The binder covers a patch of short helices and loops on a 5'(3')-deoxyribonucleotidase from Cytophagales, where aromatic and aliphatic side chains lie among charged groups and exposed backbone.

The target sequence: MRLLIDMDDVLADTGAKILDVFNQRNGLQLEKSFFEDKHFYEYIKGHNSYRDALYEPGFFRDIKVFPDAIDVVKELNEKFEVYIVSAATEFPLSLTEKMEWLDEHFPFISWRNRVFCGDKSIVHGDIMIDDHARNFENFSGRKILFHSMHNTQVQGYERVKSWREIRDLIGCAGKE

The starting design, a helical minibinder of 63 residues: GRSRRPRSRPEAEADLRAHLRRNGLSIETITKAELYRVLDYLNDQGDHDMILALLYMYQAARQ

Folding the sequences together gives this model.
């Protein structure tokens, strides 16, 4: 079985990095909880410099890995054919940085299993873990929504809030 | 005001205070529900300067 795993806001806590940059540049100390059931990006998009950070060298290179992601993905890689699927092409400087980030944190995922594309609908698999419901629209397999600041209001999908929950949901706990 | 061009922080804060006052609101006592309604209005207007001012002043008033 082929398992497709998103990077941003699934493996890498990109939302937290964006919030930190936004806070730093605007003299704010907002926490993720401030945004509750609101779409985070709708309120902070605009003409300040936080959006430009996404295009600057280094933005994607040092993003923190979500808790337990390395251990759980390593376990899943023993059971599934794991592919990392990222819309990295939107930010050209991210391509090298995301490869280096994966080399550092997920060295057990071969370069052959890393898919950087703009439109994820061309990638077939049996299970997709993603934080953007639009990536599910043409996917025929099992759809697992990874909880994030910008999808708190999204309904109708199997939702997980952590990599421990993913382990319980699809991991080796049931044995096969 | 009469222009949607980017404002300085002090200009945006002054315009925001005027907006809140016209609507019977104060940054010091605004509830989160009222805050979200103001945010939604400003977002519909595309007034990002005022959105940033609102977030900053809300945080400052609670420190």
């Amino acid at each position: 079985m082929r398992l497709l795993i998103d990077m941003d806001d699934v493996l890498a806590d990109t939302g937290a990095k964006i919030l930190d940059v936004f806070n730093q540049r605007n003299g704010l100390q907002l926490e993720k909880s401030f945004f509750e059931d609101k779409h985070f990006y709708e309120y902070i998009k605009g003409h300040n410099s936080y959006r430009d950070a996404l295009y600057e060298p280094g933005f994607f290179r040092d993003i923190k890995v979500f808790p337990d992601a390395i251990d759980v993905v390593k376990e899943l890689n023993e059971k599934f054919e794991v592919y990392i699927v990222s819309a990295a092409t939107e930010f050209p400087l991210s391509l090298t940085e995301k490869m280096e980030w994966l080399d550092e944190h997920f060295p057990f995922i071969s370069w052959r299993n890393r898919v950087f594309c703009g439109d994820k609908s061309i990638v077939h698999g049996d299970i997709m873990i993603d934080d953007h419901a639009r990536n599910f629209e043409n996917f025929s397999g099992r759809k697992i929504l990874f909880h994030s600041m910008h999808n708190t209001q999204v309904q109708g999908y199997e939702r997980v809030k952590s990599w421990r929950e993913i382990r319980d949901l699809i991991g080796c706990a049931g044995k096969e | 005001g009469r222009s949607r061009r980017p404002r300085s922080r002090p200009e945006a804060e002054a315009d925001l205070r005027a907006h809140l006052r016209r609507n019977g609101l104060s940054i010091e006592t605004i509830t989160k529900a009222e805050l979200y309604r103001v945010l939604d209005y400003l977002n519909d207007q595309g007034d990002h300067d005022m959105i940033l001012a609102l977030l900053y002043m809300y945080q400052a008033a609670r420190q």

Every structure and binding outcome here comes from computation, not measurement. Each design is made from the best one so far, called the reference, and compared with it. All substitutions are in the binder.

## Design 1: position 58

Q: Tyr58, on the binder's third helix, rests against target Phe34. Is the predicted effect on affinity of alanine in place of Tyr58 positive, negative or null?

A: Negative, and strongly so. No reliable bound arrangement emerges. Alanine removes the whole ring, which probably leaves part of target Phe34 uncovered. Tyr58 stays.

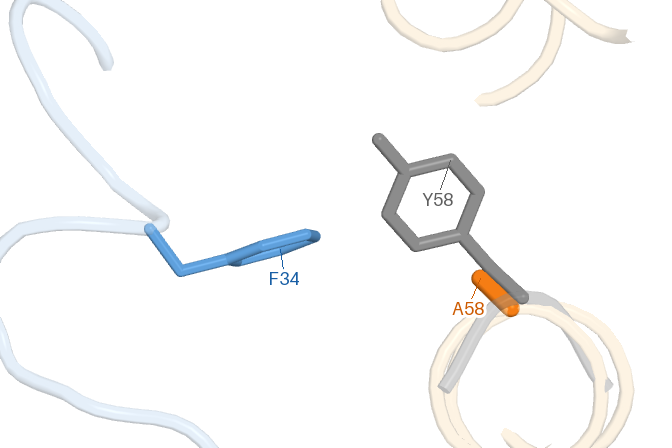
Alanine (orange) in place of Tyr58 (gray), overlaid on the reference pose beside target Phe34 (blue). Only one of the repeated predictions is pictured each time, with dashes for its possible hydrogen bonds; only those that persist from model to model count as bonds in the text.

## Design 2: position 52

Q: Leu52, also on the third helix, touches target Phe22. Is predicted binding enhanced by lysine in place of Leu52?

A: No, it is greatly diminished, and the binder cannot be placed with confidence. The likely cost is burying a long, charged side chain where a nonpolar one meets the ring. The substitution is dropped.

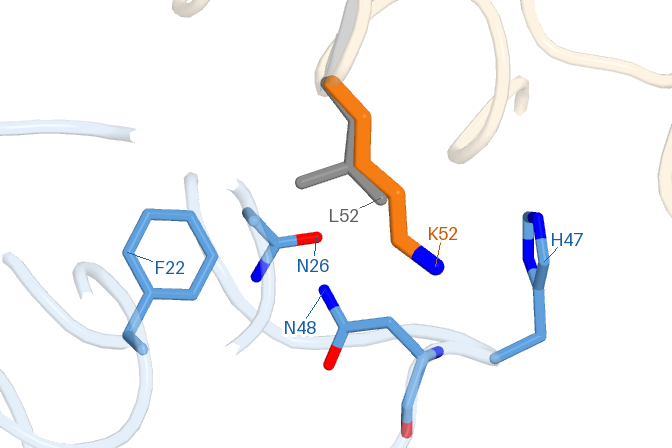
Lysine in place of Leu52, overlaid on the reference pose near target Phe22, Asn26 and His47.

## Design 3: position 49

Q: Asp49, early in the third helix, hydrogen-bonds through its backbone to target His47. With serine in place of Asp49, should we expect the design to keep, gain or lose binding?

A: It is likely to keep it. Ser49 makes no lasting target contact, and binder His48 loses its hydrogen bond to the backbone of target Lys45, so both bonds appear dispensable. With no gain, the reference stands.

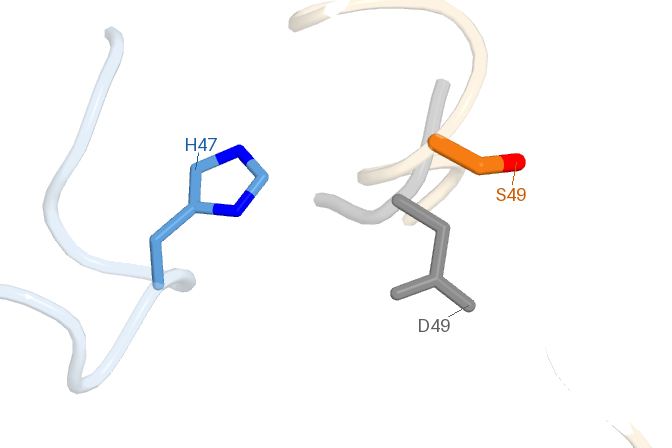
Serine in place of Asp49, with target His47.

## Design 4: position 49

Q: We return to Asp49 and its backbone bond to target His47. Is the prediction gain, loss or no change from asparagine in place of Asp49?

A: A large loss, with no dependable model of the complex. The contacts do not explain it, and losing the charge seems insufficient, since serine is neutral too. Asp49 remains.

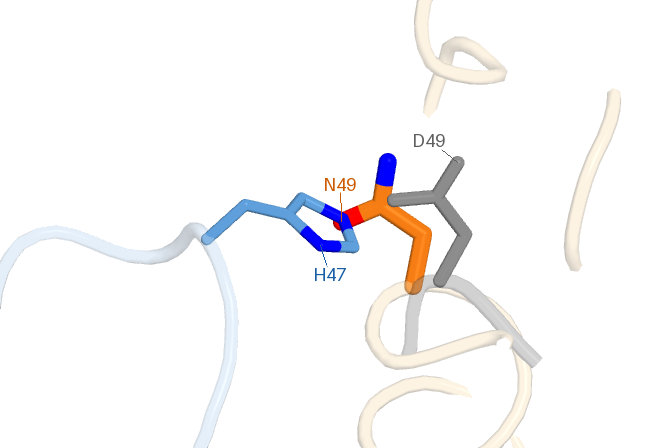
Asparagine in place of Asp49, overlaid on the reference pose beside target His47.

## Design 5: position 52

Q: Leu52 still lies against target Phe22. Is modelled binding impaired by valine in place of Leu52?

A: Not at all; it is enhanced. Val52 meets target Phe22, Asn26 and His47. Binder Lys32 gains a hydrogen bond to the backbone of target Phe34, while binder His48 lets go of target Lys45. A shorter nonpolar side chain may let the helix settle closer. This design becomes the reference.

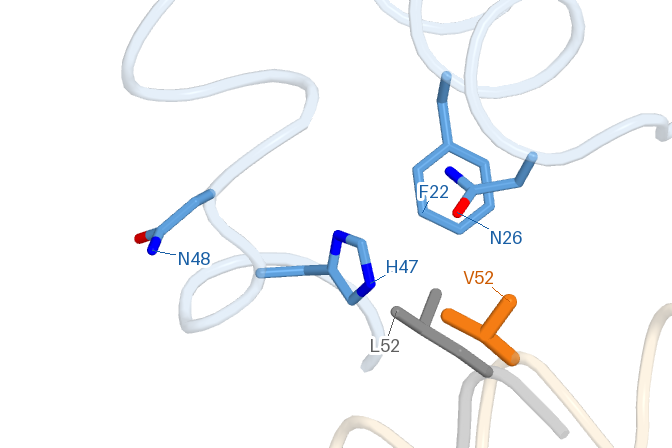
Valine in place of Leu52, with target Phe22, Asn26 and His47.

## Design 6: position 51

Q: Ile51, on the third helix, leans on target Tyr43. Hypothetically, would valine in place of Ile51 make binding worse or better?

A: Neither, by this prediction. Val51 still reaches target Tyr43, suggesting that isoleucine's extra carbon adds little. The reference keeps Ile51.

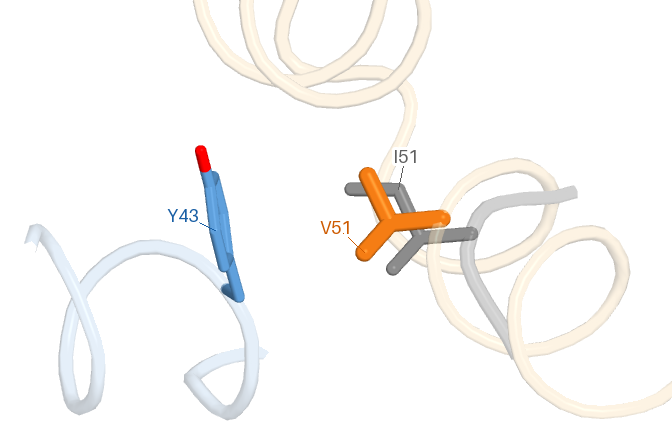
Valine in place of Ile51, with target Tyr43.

## Design 7: position 35

Q: Leu35, on the second helix, contacts target Phe34. Is the computed effect on affinity of glutamate in place of Leu35 positive, negative or null?

A: Sharply negative, and the binder's placement becomes uncertain. A carboxylate pressed against a phenyl ring would give up water without gaining a polar partner, which plausibly explains the loss. The reference is unchanged.

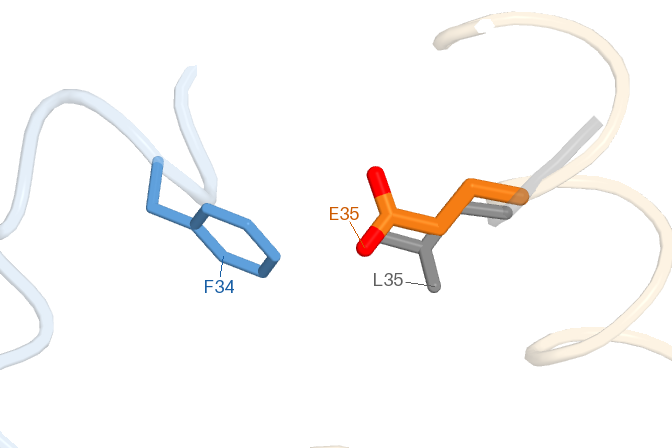
Glutamate in place of Leu35, overlaid on the reference pose beside target Phe34.

## Design 8: position 56

Q: Tyr56, on the third helix, lies over target loop residues Gly27 and Leu28. Is predicted binding enhanced by arginine in place of Tyr56?

A: No, it is essentially unaltered. Arg56 touches target Leu28 and hydrogen-bonds to the backbone of target Asn26, but binder Arg9 loses its own bond there. One arginine seems simply to take over from another. The substitution is not kept.

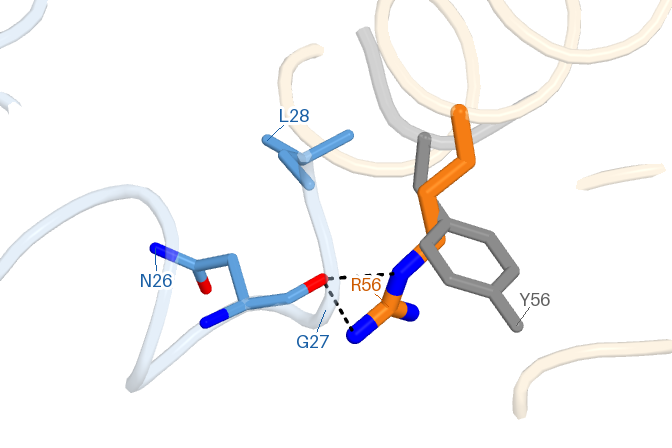
Arginine in place of Tyr56, with target Asn26, Gly27 and Leu28.

## Design 9: position 36

Q: Tyr36, on the second helix, hydrogen-bonds to the backbone of target Phe34 and touches target Lys38. Is computed binding impaired by phenylalanine in place of Tyr36?

A: On the contrary, it is enhanced. The hydrogen bond goes, but Phe36 nestles among target Phe34, Phe35, Lys38 and Tyr43. With no hydroxyl to satisfy, the ring may be freer to fit this largely aromatic site. Phe36 joins the reference.

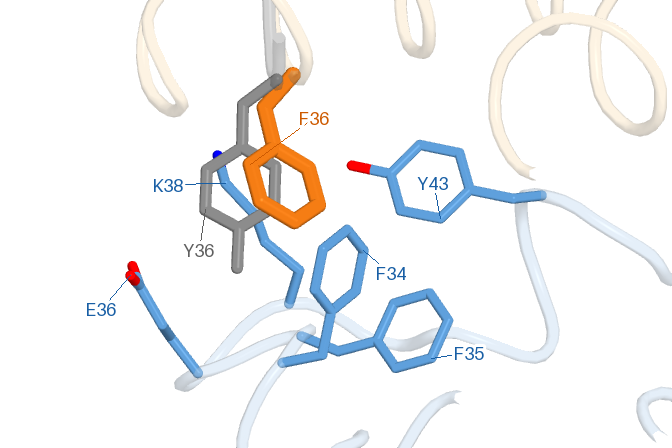
Phenylalanine in place of Tyr36, with target Phe34, Phe35, Lys38 and Tyr43.

## Design 10: position 40

Q: Asp40, on the second helix, hydrogen-bonds to target Tyr43. Do we expect gain, loss or no change from isoleucine in place of Asp40?

A: A large predicted loss. Ile40 cannot make that bond and touches target His39 instead. Binder Phe36 trades target Phe35 and Lys38 for target Asp37 and Phe40, and binder Lys32 loses its bond to the target backbone. The aspartate may help hold this region in register, and it stays.

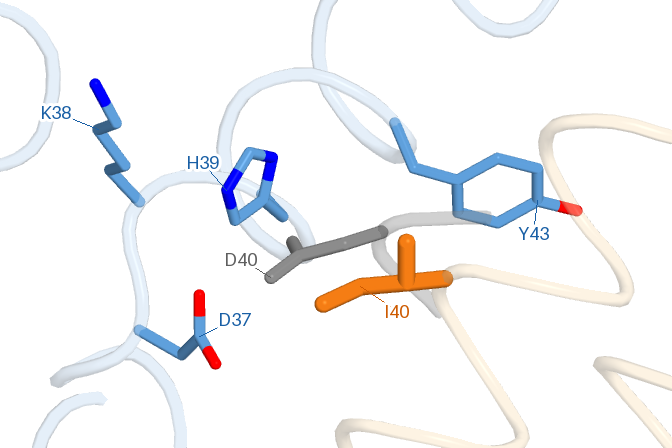
Isoleucine in place of Asp40, with target Asp37, Lys38, His39 and Tyr43.

## Design 11: position 43

Q: Asn43, on the second helix, hydrogen-bonds to the backbone of target Glu42 and touches target Tyr43. Is predicted binding impaired by alanine in place of Asn43?

A: No, it improves. Ala43 gives up the hydrogen bond but stays against target Tyr43. Alanine favors helices and has no amide to strip of water, and either property could help. Ala43 is carried forward.

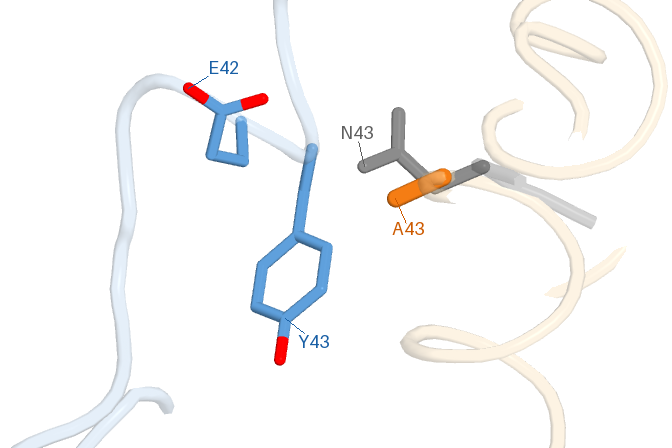
Alanine in place of Asn43, with target Glu42 and Tyr43.

## Design 12: positions 51, 52 and 63

Q: Ile51 touches target Tyr43, Val52 meets target Phe22 and Asn26, and the terminal Gln63 has no regular partner. Would leucine in place of Ile51, arginine in place of Val52 and glycine in place of Gln63 make binding worse or better?

A: Far worse, in the prediction, with no trustworthy pose. Arg52 is the natural suspect, given how lysine fares there, but the three substitutions cannot be separated. None is kept.

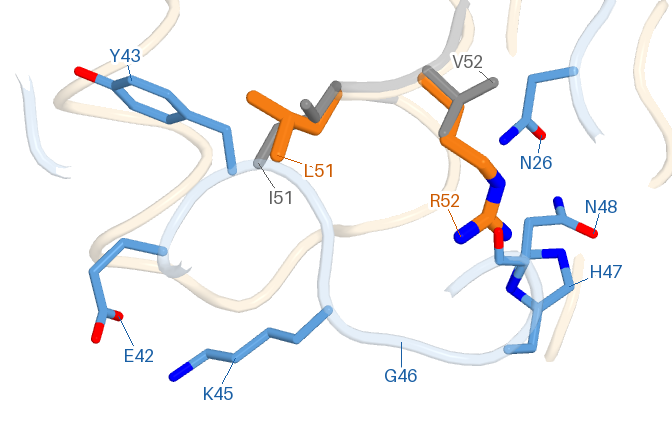
Arginine in place of Val52 and leucine in place of Ile51, overlaid on the reference pose near target Asn26, Tyr43 and His47.

## Design 13: position 40

Q: Asp40 retains its hydrogen bond to target Tyr43. Is the modelled effect on affinity of phenylalanine in place of Asp40 positive, negative or null?

A: Strongly negative, and no convincing complex forms. Like isoleucine, phenylalanine adds nonpolar bulk while removing a charge and a hydrogen-bond acceptor, so this position probably needs something small and polar. Asp40 stays.

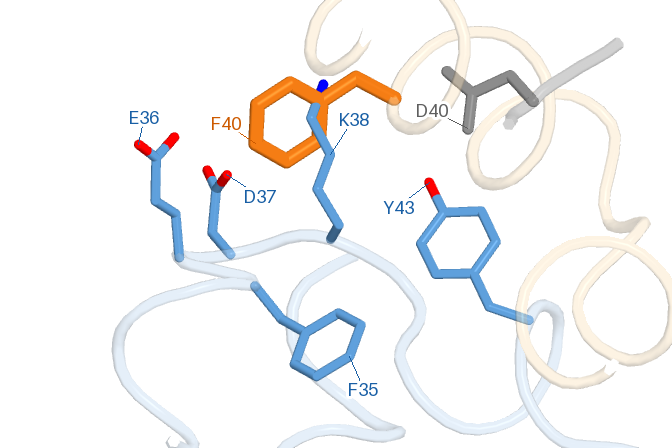
Phenylalanine in place of Asp40, overlaid on the reference pose near target Phe35, Lys38 and Tyr43.

## Design 14: positions 35, 51 and 56

Q: Leu35 contacts target Phe34, Ile51 contacts target Tyr43, and Tyr56 covers target Gly27 and Leu28. Is predicted binding enhanced by methionine in place of Leu35, valine in place of Ile51 and alanine in place of Tyr56?

A: Yes, enhanced. Met35 and Val51 keep the same partners, while Ala56 only grazes target Leu28. Binder Leu55 and Gln59 leave that leucine, and Gln59 exchanges its bond to target Gly27 for contact with target Leu30. Binder Lys32 now also lies against target Glu36.

Flexible methionine might fit the ring better, or the third helix might sit more comfortably without its bulky Tyr56. Valine alone was neutral earlier, but no single substitution can be credited. All three enter the reference.

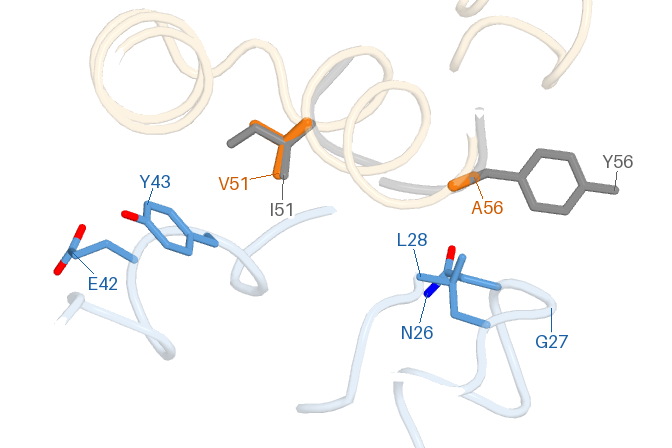
Alanine in place of Tyr56 and valine in place of Ile51, with target Gly27, Leu28 and Tyr43.

## Design 15: position 59

Q: Gln59, late in the third helix, touches target Gln29 and Leu30 and hydrogen-bonds to the former's backbone. Can you say whether valine in place of Gln59 is expected to keep, gain or lose binding?

A: It is likely to keep it. Val59 merely brushes target Leu30 and Phe34, while binder Phe36 adds contact with target Glu36. The lost bond may be worth little at this edge, where water can replace it. The reference keeps Gln59.

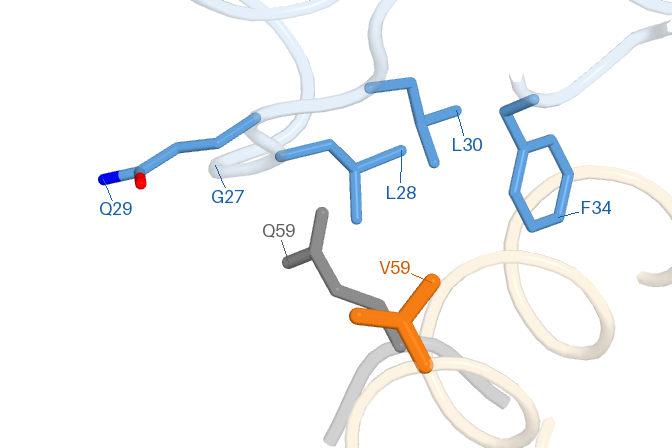
Valine in place of Gln59, with target Gln29, Leu30 and Phe34.

## Design 16: position 36

Q: Phe36 sits among target Phe34, Phe35, Lys38 and Tyr43. Gain, loss or no change from serine in place of Phe36?

A: A heavy loss of predicted binding. Ser36 scarcely reaches target Lys38 and Tyr43. Binder Lys32 also loses its packing against target Phe34 and Glu36, and its salt bridge to the latter. Removing the ring probably leaves a hollow and loosens its surroundings. Phe36 is retained.

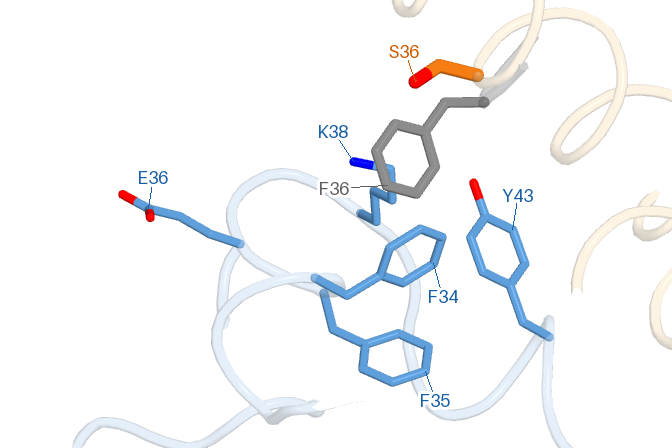
Serine in place of Phe36, with target Phe34, Phe35, Lys38 and Tyr43.

## Design 17: positions 32, 36 and 59

Q: Lys32, on the second helix, lies against target Phe34 and Glu36, bonding to the first's backbone and forming a salt bridge with the second. Phe36 fills its aromatic site, and Gln59 meets target Gln29 and Leu30. Is computed binding impaired by arginine in place of Lys32, glutamate in place of Phe36 and tryptophan in place of Gln59?

A: Yes, severely. Arg32 holds on to target Phe34 but loses target Glu36. Binder Glu36 forms a salt bridge with target Lys38 yet touches none of the aromatic rings, and Trp59 rests on target Gln29 and Leu30 without the hydrogen bond. Losing Phe36 is a plausible cause, given the serine result, though the other substitutions may contribute. None is adopted.

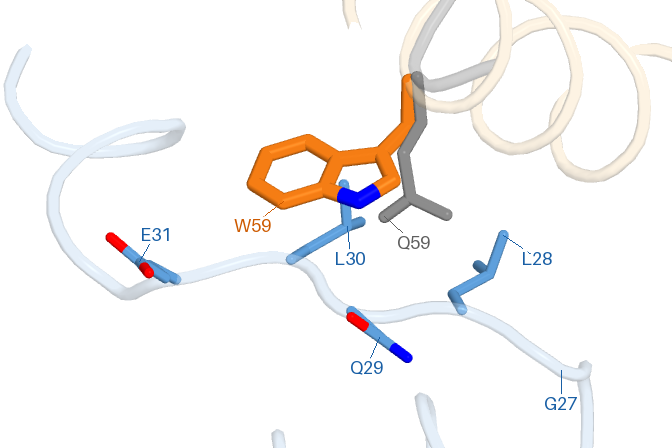
Tryptophan in place of Gln59, with target Leu28, Gln29 and Leu30.

## What this target wants

The best design overall is design 14, whose predicted binding is far better than that of the starting design. It carries Met35, Phe36, Ala43, Val51, Val52 and Ala56.

Its sequence: GRSRRPRSRPEAEADLRAHLRRNGLSIETITKAEMFRVLDYLADQGDHDMVVALLAMYQAARQ

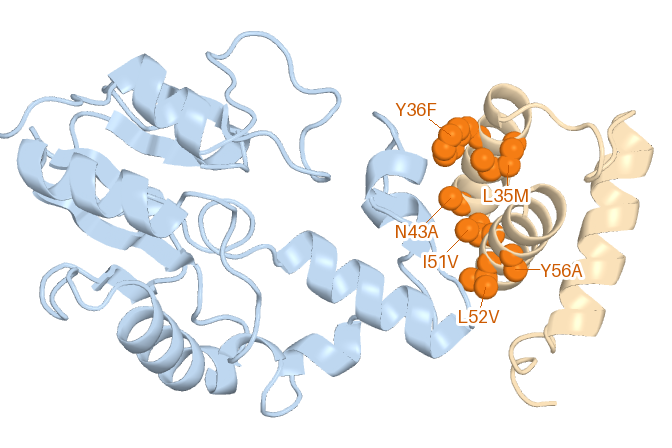
The whole final complex, with the target pale blue, the binder pale orange and the side chains that differ from the start as orange spheres.

The predictions favor nonpolar cover for the target's aromatic rings, supplied by the binder's second and third helices. Binder Met35, Leu55 and Tyr58 surround target Phe34; binder Leu39 and Val51 meet target Tyr43; and phenylalanine at binder position 36 spans both rings. Over target Phe22, valine is the best residue tried at binder position 52, while alanine is preferred to asparagine at 43.

Among polar contacts, the predictions favor keeping binder Asp40 against target Tyr43. The best design also retains the salt bridge from binder Lys32 to target Glu36, although that lysine is never changed alone. Other hydrogen bonds appear expendable, and binder positions 56 and 59 accept quite different side chains.

In the binder, the predictions argue against glutamate at 35, a long positive side chain at 52, nonpolar bulk at 40, asparagine at 49, and removing the ring at 36 or 58.